A site that mixes exposed carboxylates with aromatic and aliphatic side chains poses a double problem. A binder must cover the nonpolar surface while replacing the water it strips from the charges nearby. Here the site belongs to a bacterial gamma-butyrobetaine hydroxylase-like N-terminal domain-containing protein, and the binder is an antibody Fv.

Target: MASPSSWQPLGEFLVVVWDDGHESYYPLEELRRACPCAGCSGEPDLFGRLSVGPKPQYLPASFQIRSINPIGNYALQPTWMDNHSYGIWTFERLRAICPCQECRSS

Starting Fv: VH: EVQLVQSGAEVKKPGSSVKVSCKASGGIFRDLGISWVRQAPGQGLEWMGGIIPLIDATNYAQKFQGRVTITADESTSTAYMELSSLRSEDTAVYYCARLGNITGKYPPSWGQGTLVTVSS VL: NFMLTQPHSVSESPGKTVTISCTRSSGSIKKHAVYWYQQRPGSAPTTVIYRNKKRPSGVPDRFSGSIDSSSNSASLTISGLKTEDEADYYCQSQGNEILTRVFGGGTKLTVL

Predicted starting complex, target first:
């Protein structure tokens, strides 16, 4: 499975270059709205039901990245300018949501 | 299957500028990464710089920093490379190319090349 | 900054196999996809290998690409060599910054 070679916010995108030569351009707003953290995406309770916290109130800063930390060899953790940092983006998840024409049409 | 068609050959005097165009078809232009690569007579391929219109990002090889300007016009699906303060050693064929894997499975595409001759 | 080093020239007889190397001076060859271009005299380059080992439609399967981490190099292998394979070959990799690209110096293949 491919892994990122580099990642960089540029303008309103996160640019990820993969070691297989693929390049992914994630619109920052869409990336933030798809955040995988428990508060944004929900967490199963003891009965398998999703428990999602209150809907976030987004600001312009919510769609700007302050920093990105790699987590081991398997994920990226962005910190947004509104200080949200709870999303752990596995490389598999990042690749699966790539918005490019090739990935969208398959 | 992105196709790249470049403007015609040019003859220039030292100290002048040249602007070469590269019209793209067969893809979504703003998603393309367009590079400019030159080849002097008998020499290898030399990367000059590139642009990604989607994010208005440009980057240049250090050798050409300050003399080259790369731009794009999304309304005409055309990229441009302008090289200023021309010298005789700038005589070369200038190619535009879609290099790397910006938006799909397709292999890199090359324009046909534009000969720029700089002579006094 | 890094360089891609190729042999200046290689030669081999028709029907034989040739391998053209492309060695990266710093950073891992595995981290950035390698591309191979064929250029005949007077013509624009054409792609024979992309993303390390993929062949464009119309490129014969006797062209293959590979990566060797231990030598930090990529290779283009052409088996069943034909006289029409006589050309210059360039490797290319993504650079360290967005958009940047680095070309090898090129290899002249002579088929004798």
């Amino acid at each position: 499975m491919a892994s990122p070679s580099s990642w960089q916010p540029l303008g309103e995108f996160l640019v990820v270059v993969w070691d297989d030569g693929h390049e992914s351009y994630y619109p920052l707003e869409e990336l933030r709205r798809a955040c995988p953290c428990a508060g944004c995406s929900g967490e199963p309770d003891l009965f398998g039901r999703l428990s999602v916290g209150p809907k976030p109130q987004y600001l312009p800063a919510s769609f700007q990245i302050r920093s990105i930390n790699p987590i081991g060899n398997y994920a990226l953790q962005p910190t947004w300018m509104d200080n949200h940092s709870y999303g752990i983006w596995t490389f598999e998840r990042l690749r699966a949501i790539c918005p490019c024409q090739e990935c969208r049409s398959s | 299957e992105v196709q790249l068609v470049q403007s015609g050959a040019e003859v220039k005097k030292p100290g002048s500028s040249v602007k070469v165009s590269c019209k793209a078809s067969g893809g979504i232009f703003r998603d393309l990464g367009i590079s400019w690569v030159r080849q002097a007579p008998g020499q290898g391929l030399e990367w000059m710089g590139g642009i990604i219109p989607l994010i208005d990002a440009t980057n240049y090889a250090q050798k050409f920093q300050g003399r080259v300007t790369i731009t794009a016009d999304e309304s005409t699906s055309t990229a441009y490379m302008e090289l200023s303060s021309l010298r005789s050693e700038d005589t070369a064929v200038y190619y535009c190319a879609r290099l790397g894997n910006i938006t799909g499975k397709y292999p890199p595409s090359w324009g046909q090349g534009t000969l720029v001759t700089v002579s006094s | 900054n890094f360089m891609l080093t190729q042999p200046h020239s290689v030669s081999e007889s028709p029907g034989k196999t040739v391998t053209i190397s492309c060695t990266r001076s710093s950073g891992s060859i595995k981290k950035h996809a390698v591309y191979w271009y064929q250029q005949r005299p007077g013509s624009a380059p054409t792609t024979v290998i992309y993303r390390n080992k993929k062949r464009p439609s119309g490129v014969p399967d006797r062209f293959s690409g590979s990566i060797d981490s231990s030598s930090n190099s990529a290779s283009l292998t052409i088996s069943g060599l034909k006289t029409e394979d006589e050309a210059d070959y360039y490797c290319q990799s993504q650079g360290n910054e967005i958009l940047t690209r680095v070309f090898g110096g090129g290899t002249k293949l002579t088929v004798l």

Every structure and effect described here is computed, not measured. Residues marked heavy or light are the antibody's, numbered sequentially along each chain, and all others are the target's. Each design is built from and compared with the parent, the best design so far.

Would heavy Leu54Ile/Lys105Ser with light Gln94His/Arg101Ala mature affinity? Heavy Leu54 rests on Phe13 and Tyr25, heavy Lys105 meets Glu102, and both light residues engage Glu23.

Prediction: No, modelled affinity erodes sharply. No reliable pose emerges, so the new contacts are unknown, though alanine cannot keep light Arg101's salt bridge.

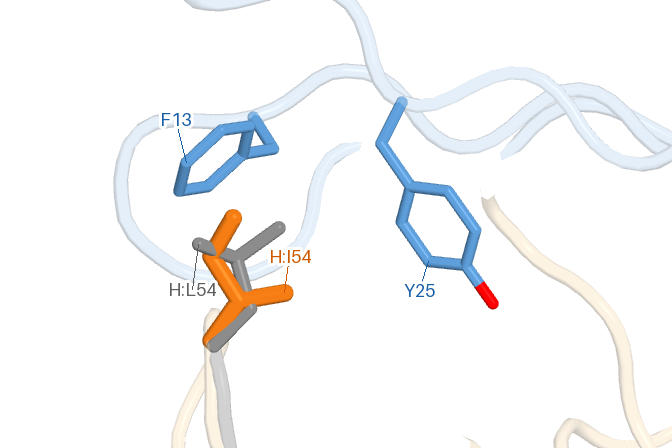
Heavy Leu54Ile overlaid on the parent's pose by Phe13 and Tyr25, with the old side chain gray, the new one orange and target residues blue. Here and below, any dashes link polar atoms that lie close in one sampled model; some don't hold up in repeat predictions, and the text doesn't count them.

What does heavy Ile55Val/Asn101Ser/Pro107Asp with light Gln94Arg do to the interaction? Heavy Ile55 touches Phe13, heavy Asn101 touches Gly21, heavy Pro107 has no steady partner, and light Gln94 hydrogen-bonds to Glu23.

Prediction: Nothing notable; the computed interaction holds and the parent stays. Heavy Val55 adds Leu10 and Tyr25. Light Arg94 gains a salt bridge to Glu23 as light Arg101 loses one, perhaps an even trade.

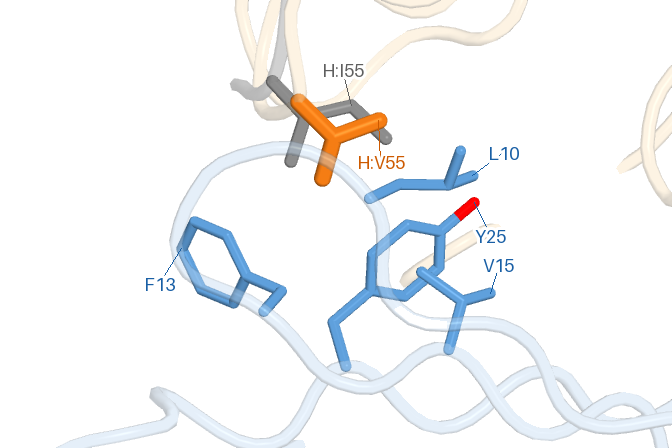
Heavy Ile55Val among Leu10, Phe13, Val15 and Tyr25.

What's the verdict on heavy Gly100His/Gly104Asn? Of these CDR-H3 glycines, the first makes no lasting contact and the second only grazes Glu102.

Prediction: Favourable: binding is expected to improve, and this becomes the parent. Heavy His100 hydrogen-bonds to Glu23. Heavy Asn104 hydrogen-bonds to His22 and the Glu23 backbone while lying against Cys100 and Glu102. Together they probably satisfy polar groups that glycine cannot reach.

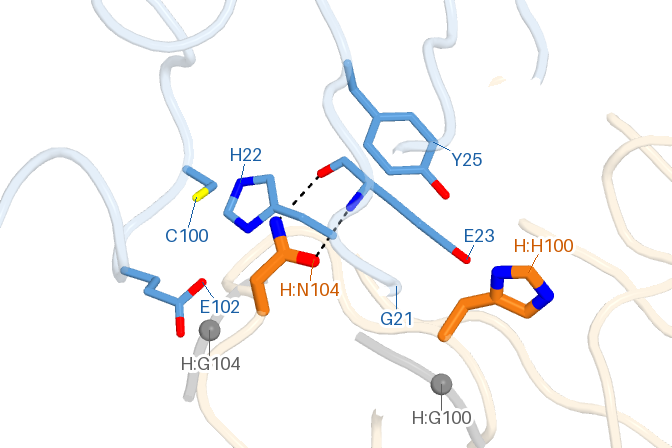
Heavy Gly100His/Gly104Asn near His22, Glu23, Cys100 and Glu102.

Is heavy Ile102Val/Asn104Gln with light Arg51Pro/Arg101Ser beneficial, detrimental or neutral? Heavy Ile102 sits on Tyr25 and heavy Asn104 bonds to His22 and Glu23. Light Arg51 pairs with Asp20 and Glu102, and light Arg101 with Glu23.

Prediction: Detrimental. The longer heavy Gln104 redirects its side-chain hydrogen bonds to Asp20, and the salt bridges of both arginines vanish. Either change could contribute.

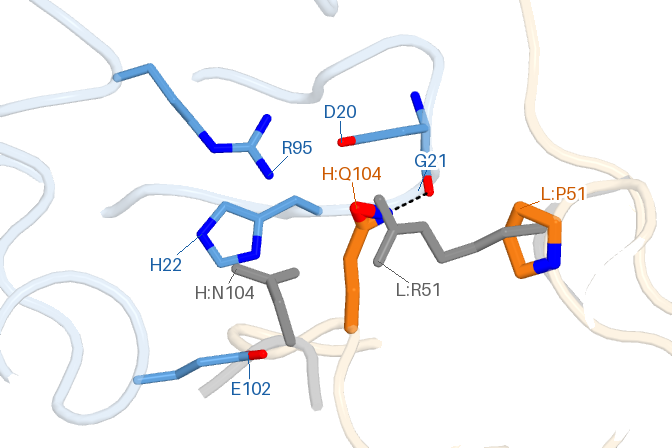
Heavy Asn104Gln and light Arg51Pro near Asp20, His22 and Glu102, with the parent overlaid on the new pose.

Would heavy Ile55Phe with light Arg101His count as affinity-maturing? Heavy Ile55 now contacts Leu10, Phe13 and Tyr25, while light Arg101 pairs with Glu23.

Prediction: No, computed affinity falls steeply. Heavy Phe55 adds Val15, but light His101 loses hold of the target. Histidine is shorter than arginine and mostly uncharged, so it is probably a poor partner for this carboxylate.

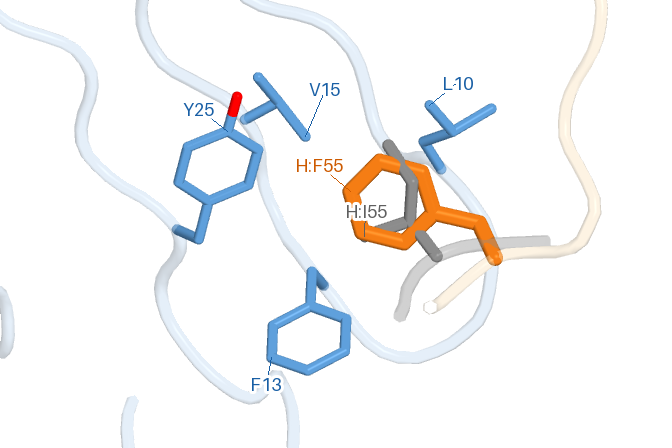
Heavy Ile55Phe beside Leu10, Phe13, Val15 and Tyr25.

How does heavy Ile55Val/Thr103Gln with light Ala33Lys/Arg51His affect the interaction? Heavy Ile55 covers the Phe13 patch, and heavy Thr103 meets Gln101 and the Glu102 backbone. Light Ala33 skims the Asp20 loop, where light Arg51 forms a salt bridge.

Prediction: It greatly loosens the modelled interaction. Light Lys33 bonds to the Asp19 backbone, but light His51 keeps only Gly21. The pose shifts and heavy His100 leaves Glu23, suggesting a wider disruption of the polar network.

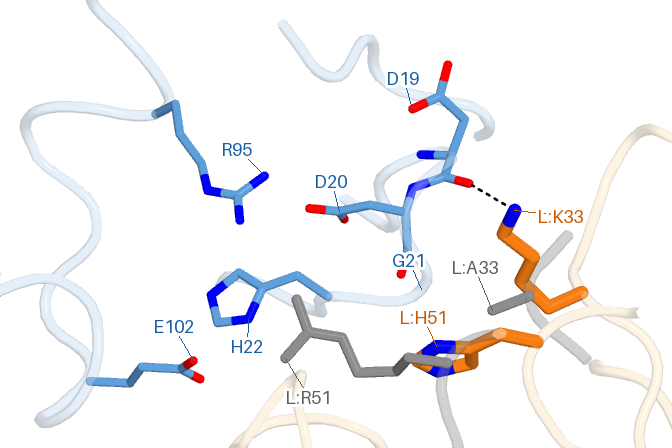
Light Ala33Lys/Arg51His around Asp19, Asp20, Gly21 and Glu102.

What's the verdict on heavy His100Gly/Asn104Gly with light His32Tyr/Gln94Asn? Both heavy residues and light Gln94 hydrogen-bond to Glu23, and light His32 brushes Ser5.

Prediction: Neutral. Expected binding is about unchanged, so the parent stays. Those hydrogen bonds disappear, while light Tyr32 settles on Ser5 and Val17, which may offset the loss.

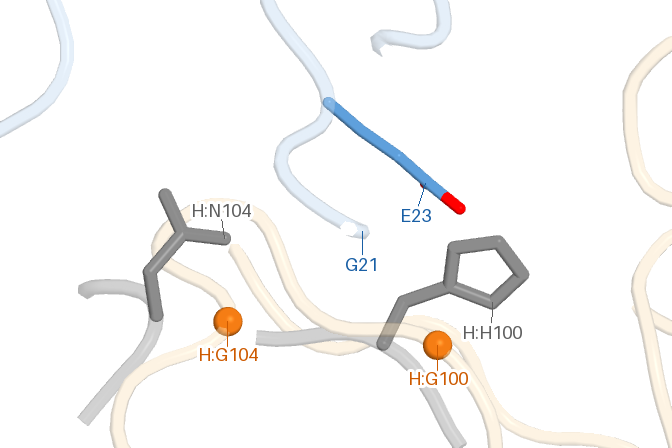
Heavy His100Gly/Asn104Gly near Gly21 and Glu23, with the parent overlaid on the new pose.

Which label fits light His32Asp/Ala33Gly/Gln94Met/Arg101Ser: beneficial, detrimental or neutral? The first two residues graze Ser5 and the Asp20 loop respectively, and the last two engage Glu23.

Prediction: Strongly detrimental. The pose is too uncertain to read, but a plausible cause is removing two partners of Glu23 while adding negative charge near an acidic surface.

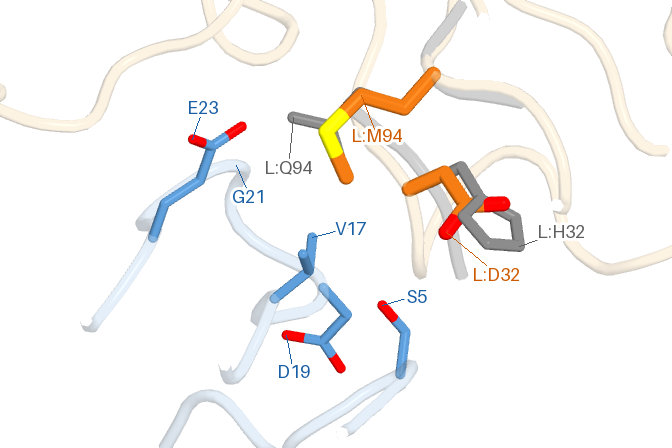
Light His32Asp/Gln94Met overlaid on the parent's pose near Ser5, Val17, Asp19 and Glu23.

Would heavy Ile55Leu/Asn104Ser with light Tyr35Ala/Arg51Trp mature affinity? Heavy Ile55 lies on the Phe13 patch and heavy Asn104 bonds to His22 and Glu23. Light Tyr35 skims Gly21, and light Arg51 bridges Asp20 and Glu102.

Prediction: No, expected affinity drops heavily. With no dependable pose, contacts cannot explain the result, although a bulky, neutral tryptophan cannot replace arginine's ion pairs.

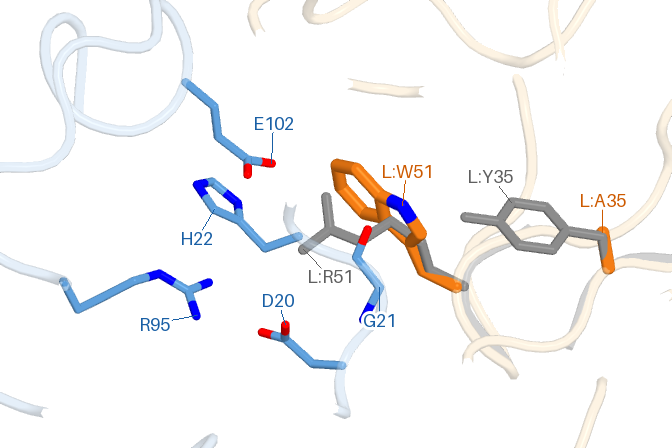
Light Tyr35Ala/Arg51Trp overlaid on the parent's pose near Asp20, Gly21 and Glu102.

What does heavy Leu32Tyr/Leu54Ile/Asn104Gly with light Gln94His do to the interaction? Heavy Leu32 has no stable contact, heavy Leu54 touches Phe13, and heavy Asn104 and light Gln94 both bond to Glu23.

Prediction: It loosens the computed interaction. Light His94 keeps a bond to Glu23 and heavy Tyr32 remains unengaged. Heavy Ile54 and heavy Gly104 scarcely reach the target, which is the likely cost.

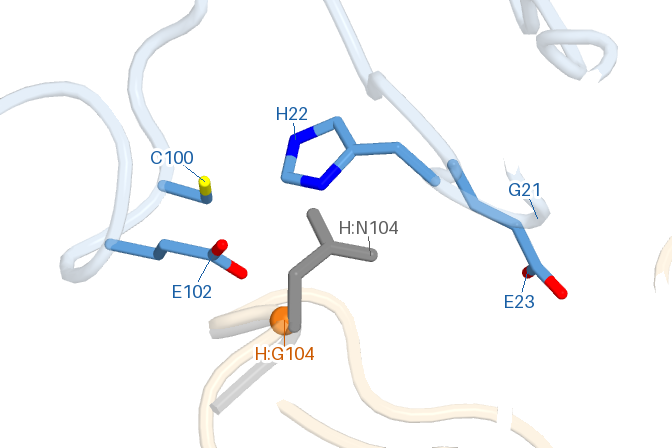
Heavy Asn104Gly beside His22, Glu23, Cys100 and Glu102.

What's the verdict on heavy Leu54Ile/Ile55Leu/Asn104Phe/Lys105Pro? The first two residues share Phe13, heavy Asn104 bonds to His22 and Glu23, and heavy Lys105 lies along Gln101 and Glu102.

Prediction: Unfavourable, with much weaker binding expected. The nonpolar patch stays covered, but heavy Phe104 touches only Gln101, and heavy Pro105 only Glu102. Lost hydrogen bonds and a proline-constrained backbone may both hurt.

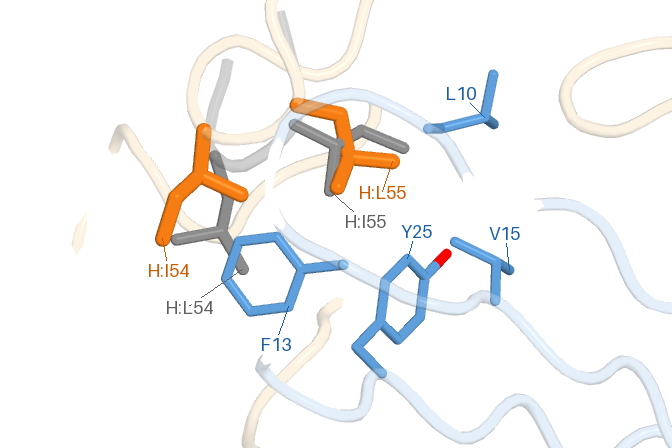
Heavy Leu54Ile/Ile55Leu with Leu10, Phe13, Val15 and Tyr25.

Is heavy Ile52Leu/His100Glu with light Tyr35Ile/Arg51Thr beneficial, detrimental or neutral? Heavy Ile52 touches Tyr25, heavy His100 bonds to Glu23, light Tyr35 brushes Gly21, and light Arg51 pairs with Asp20 and Glu102.

Prediction: Detrimental. Heavy Leu52 keeps Tyr25, but heavy Glu100 and light Ile35 make no steady contact, and light Thr51 merely rests on Asp20. Repulsion from Glu23 and the missing salt bridges are plausible causes.

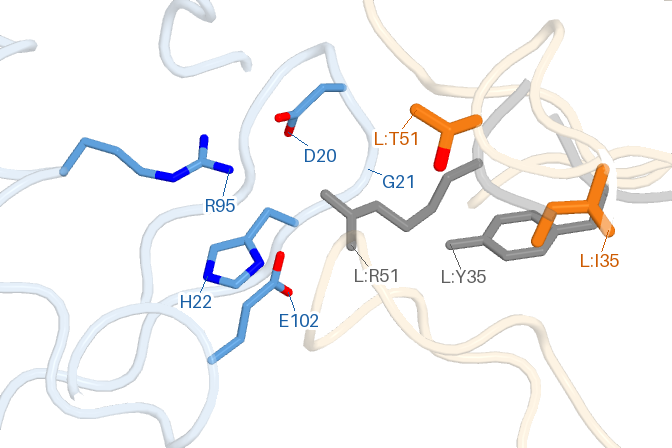
Light Tyr35Ile/Arg51Thr near Asp20, Gly21, Arg95 and Glu102.

Would light His32Tyr/Leu99Phe be an affinity-maturing change? Light His32 just reaches Ser5, and light Leu99 has no regular partner.

Prediction: Yes, modelled affinity matures, and both mutations are carried forward. Light Tyr32 lies against Ser5 and Val17, and light Phe99 against Leu10, Val15 and Tyr25. The larger side chains probably bury more nonpolar surface, though their shares cannot be separated.

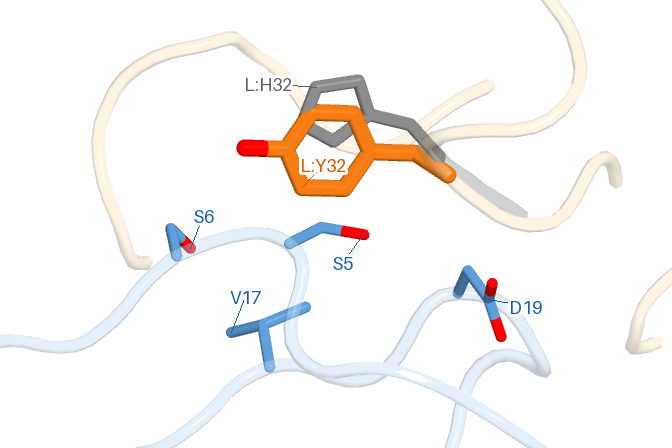
Light His32Tyr beside Ser5, Ser6, Val17 and Asp19.

How does heavy Asn104Gly with light Ala33Gly affect the interaction? Heavy Asn104 bonds to His22 and the Glu23 backbone, while light Ala33 skims Asp19, Asp20 and Gly21.

Prediction: It loosens the computed interaction severely. Light Gly33 keeps the same faint contacts, whereas heavy Gly104 gives up its hydrogen bonds and close packing. That points to the asparagine, though extra flexibility in CDR-L1 could also matter.

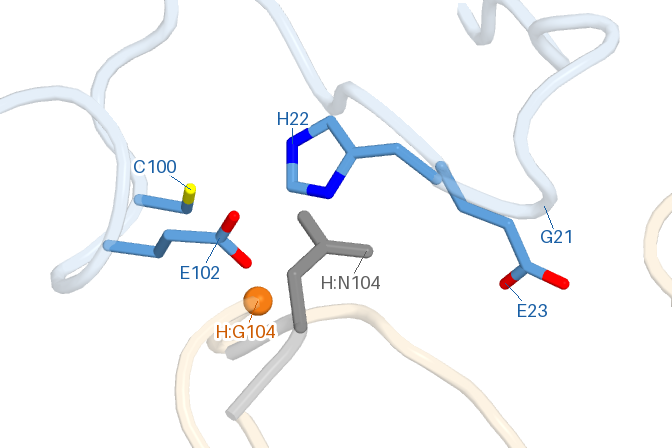
Heavy Asn104Gly near Gly21, His22, Glu23 and Cys100.

What's the verdict on heavy Asn104Gly with light Gln94Asn/Phe99Leu/Arg101Trp? Heavy Asn104 and light Arg101 hold Glu23, which light Gln94 now only grazes. Light Phe99 covers Leu10, Val15 and Tyr25.

Prediction: Very unfavourable, with far weaker modelled binding. Light Leu99 retains only Val15, and the other three new residues hardly touch the target. Polar and nonpolar losses probably add up.

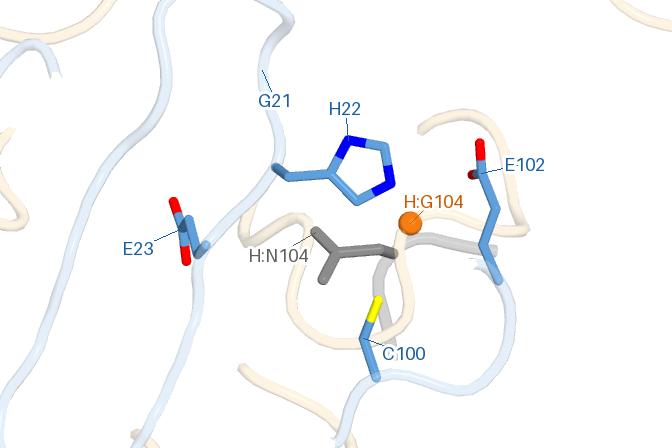
Heavy Asn104Gly with His22, Glu23 and Glu102.

Which label fits heavy Ile102Thr with light Lys30Glu/Tyr32Gln/Tyr35Thr: beneficial, detrimental or neutral? Heavy Ile102 rests on Tyr25, and light Tyr32 on Ser5 and Val17. Light Lys30 brushes Asp19, and light Tyr35 brushes Gly21.

Prediction: Detrimental. Heavy Thr102 leaves Tyr25, light Gln32 leaves Val17, and light Glu30 puts an acid near Asp19. Reduced packing, perhaps with some repulsion, is the likely reason.

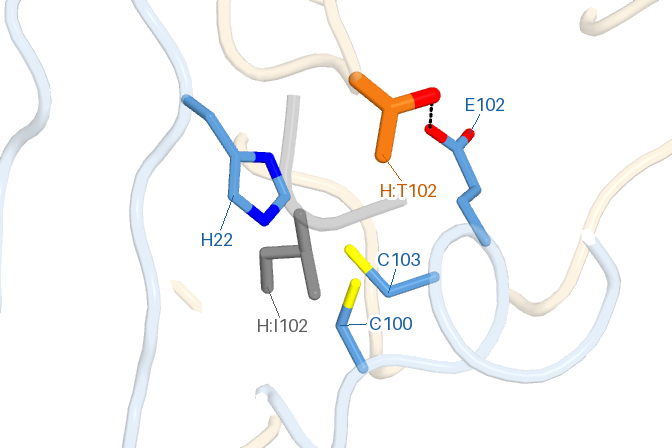
Heavy Ile102Thr near His22, Cys100 and Glu102, with the parent overlaid on the new pose.

Would heavy Asn101Asp/Ile102Lys with light Gln94Arg/Glu97Asp mature affinity? Heavy Ile102 touches Tyr25, light Gln94 skims Val17, Gly21 and Glu23, and the other two lack steady contacts.

Prediction: Yes, expected affinity rises, and this becomes the parent. Light Arg94 lies on Val17 and forms a salt bridge with Glu23, this time without light Arg101 losing its own. Heavy Lys102 keeps Tyr25, and both aspartates make only glancing contact. The extra ion pair may help, but no design isolates it.

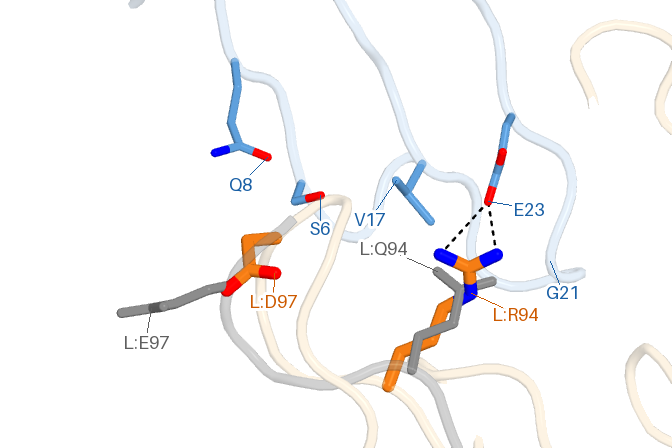
Light Gln94Arg/Glu97Asp near Ser6, Gln8, Val17 and Glu23.

What does heavy Pro53Ile/Ile55Val/His100Asn with light Ser28Asn do to the interaction? Heavy Ile55 covers Leu10, Phe13, Val15 and Tyr25 and shares a backbone hydrogen bond with Gly11. Heavy His100 bonds to Glu23, and the other two have no lasting contacts.

Prediction: It tightens the modelled interaction, and the mutations are kept. Heavy Val55 sits on Leu10, Gly11 and Phe13. Heavy Asn100 preserves the bond to Glu23, and the heavy Asp101 backbone adds another. Heavy Ile53 and light Asn28 stay unengaged. The loops may seat better, but the contacts do not clearly explain the gain.

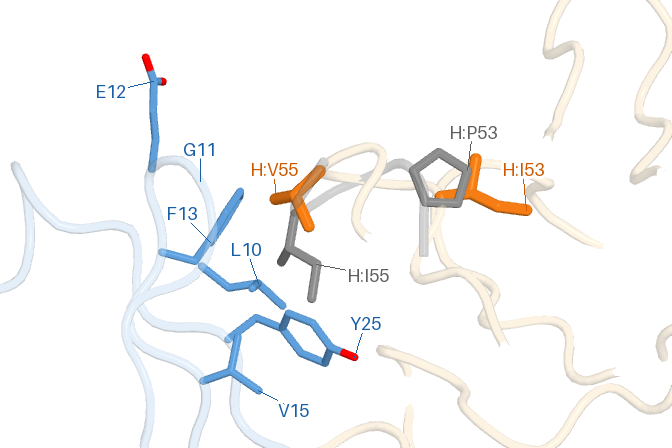
Heavy Pro53Ile/Ile55Val near Leu10, Gly11, Phe13 and Tyr25.

This last design is the best overall, with a confidently modelled interface and far better predicted binding than the start. It carries heavy Pro53Ile/Ile55Val/Gly100Asn/Asn101Asp/Ile102Lys/Gly104Asn and light Ser28Asn/His32Tyr/Gln94Arg/Glu97Asp/Leu99Phe.

Final Fv: VH: EVQLVQSGAEVKKPGSSVKVSCKASGGIFRDLGISWVRQAPGQGLEWMGGIIILVDATNYAQKFQGRVTITADESTSTAYMELSSLRSEDTAVYYCARLNDKTNKYPPSWGQGTLVTVSS VL: NFMLTQPHSVSESPGKTVTISCTRSSGNIKKYAVYWYQQRPGSAPTTVIYRNKKRPSGVPDRFSGSIDSSSNSASLTISGLKTEDEADYYCQSRGNDIFTRVFGGGTKLTVL

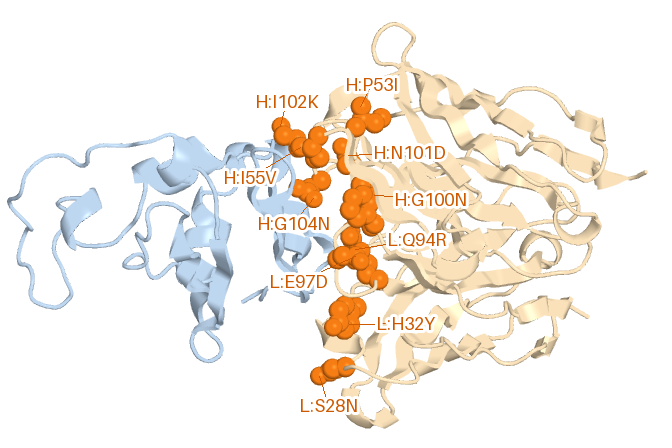
The final complex, with the target pale blue, the binder pale orange and side chains that differ from the start as orange spheres.

The predictions favour a binder that surrounds the target's Glu23 with positive charge and hydrogen-bond donors: arginines at light 94 and 101, and asparagine or histidine at heavy 100. They also favour asparagine at heavy 104 for His22 and the Glu23 backbone, and arginine at light 51 for Asp20 and Glu102. Over the nonpolar strand surface they prefer aliphatic residues at heavy 52, 54 and 55 and light 98, with aromatics at light 32 and 99 and enough hydrocarbon at heavy 102 to meet Tyr25.

The changes to avoid are those that remove these polar partners. Every design replacing light Arg51 or light Arg101 fares worse, and replacing heavy Asn104 is neutral at best, although each comes with other mutations. Added nonpolar contact is favoured when the salt bridges stay in place.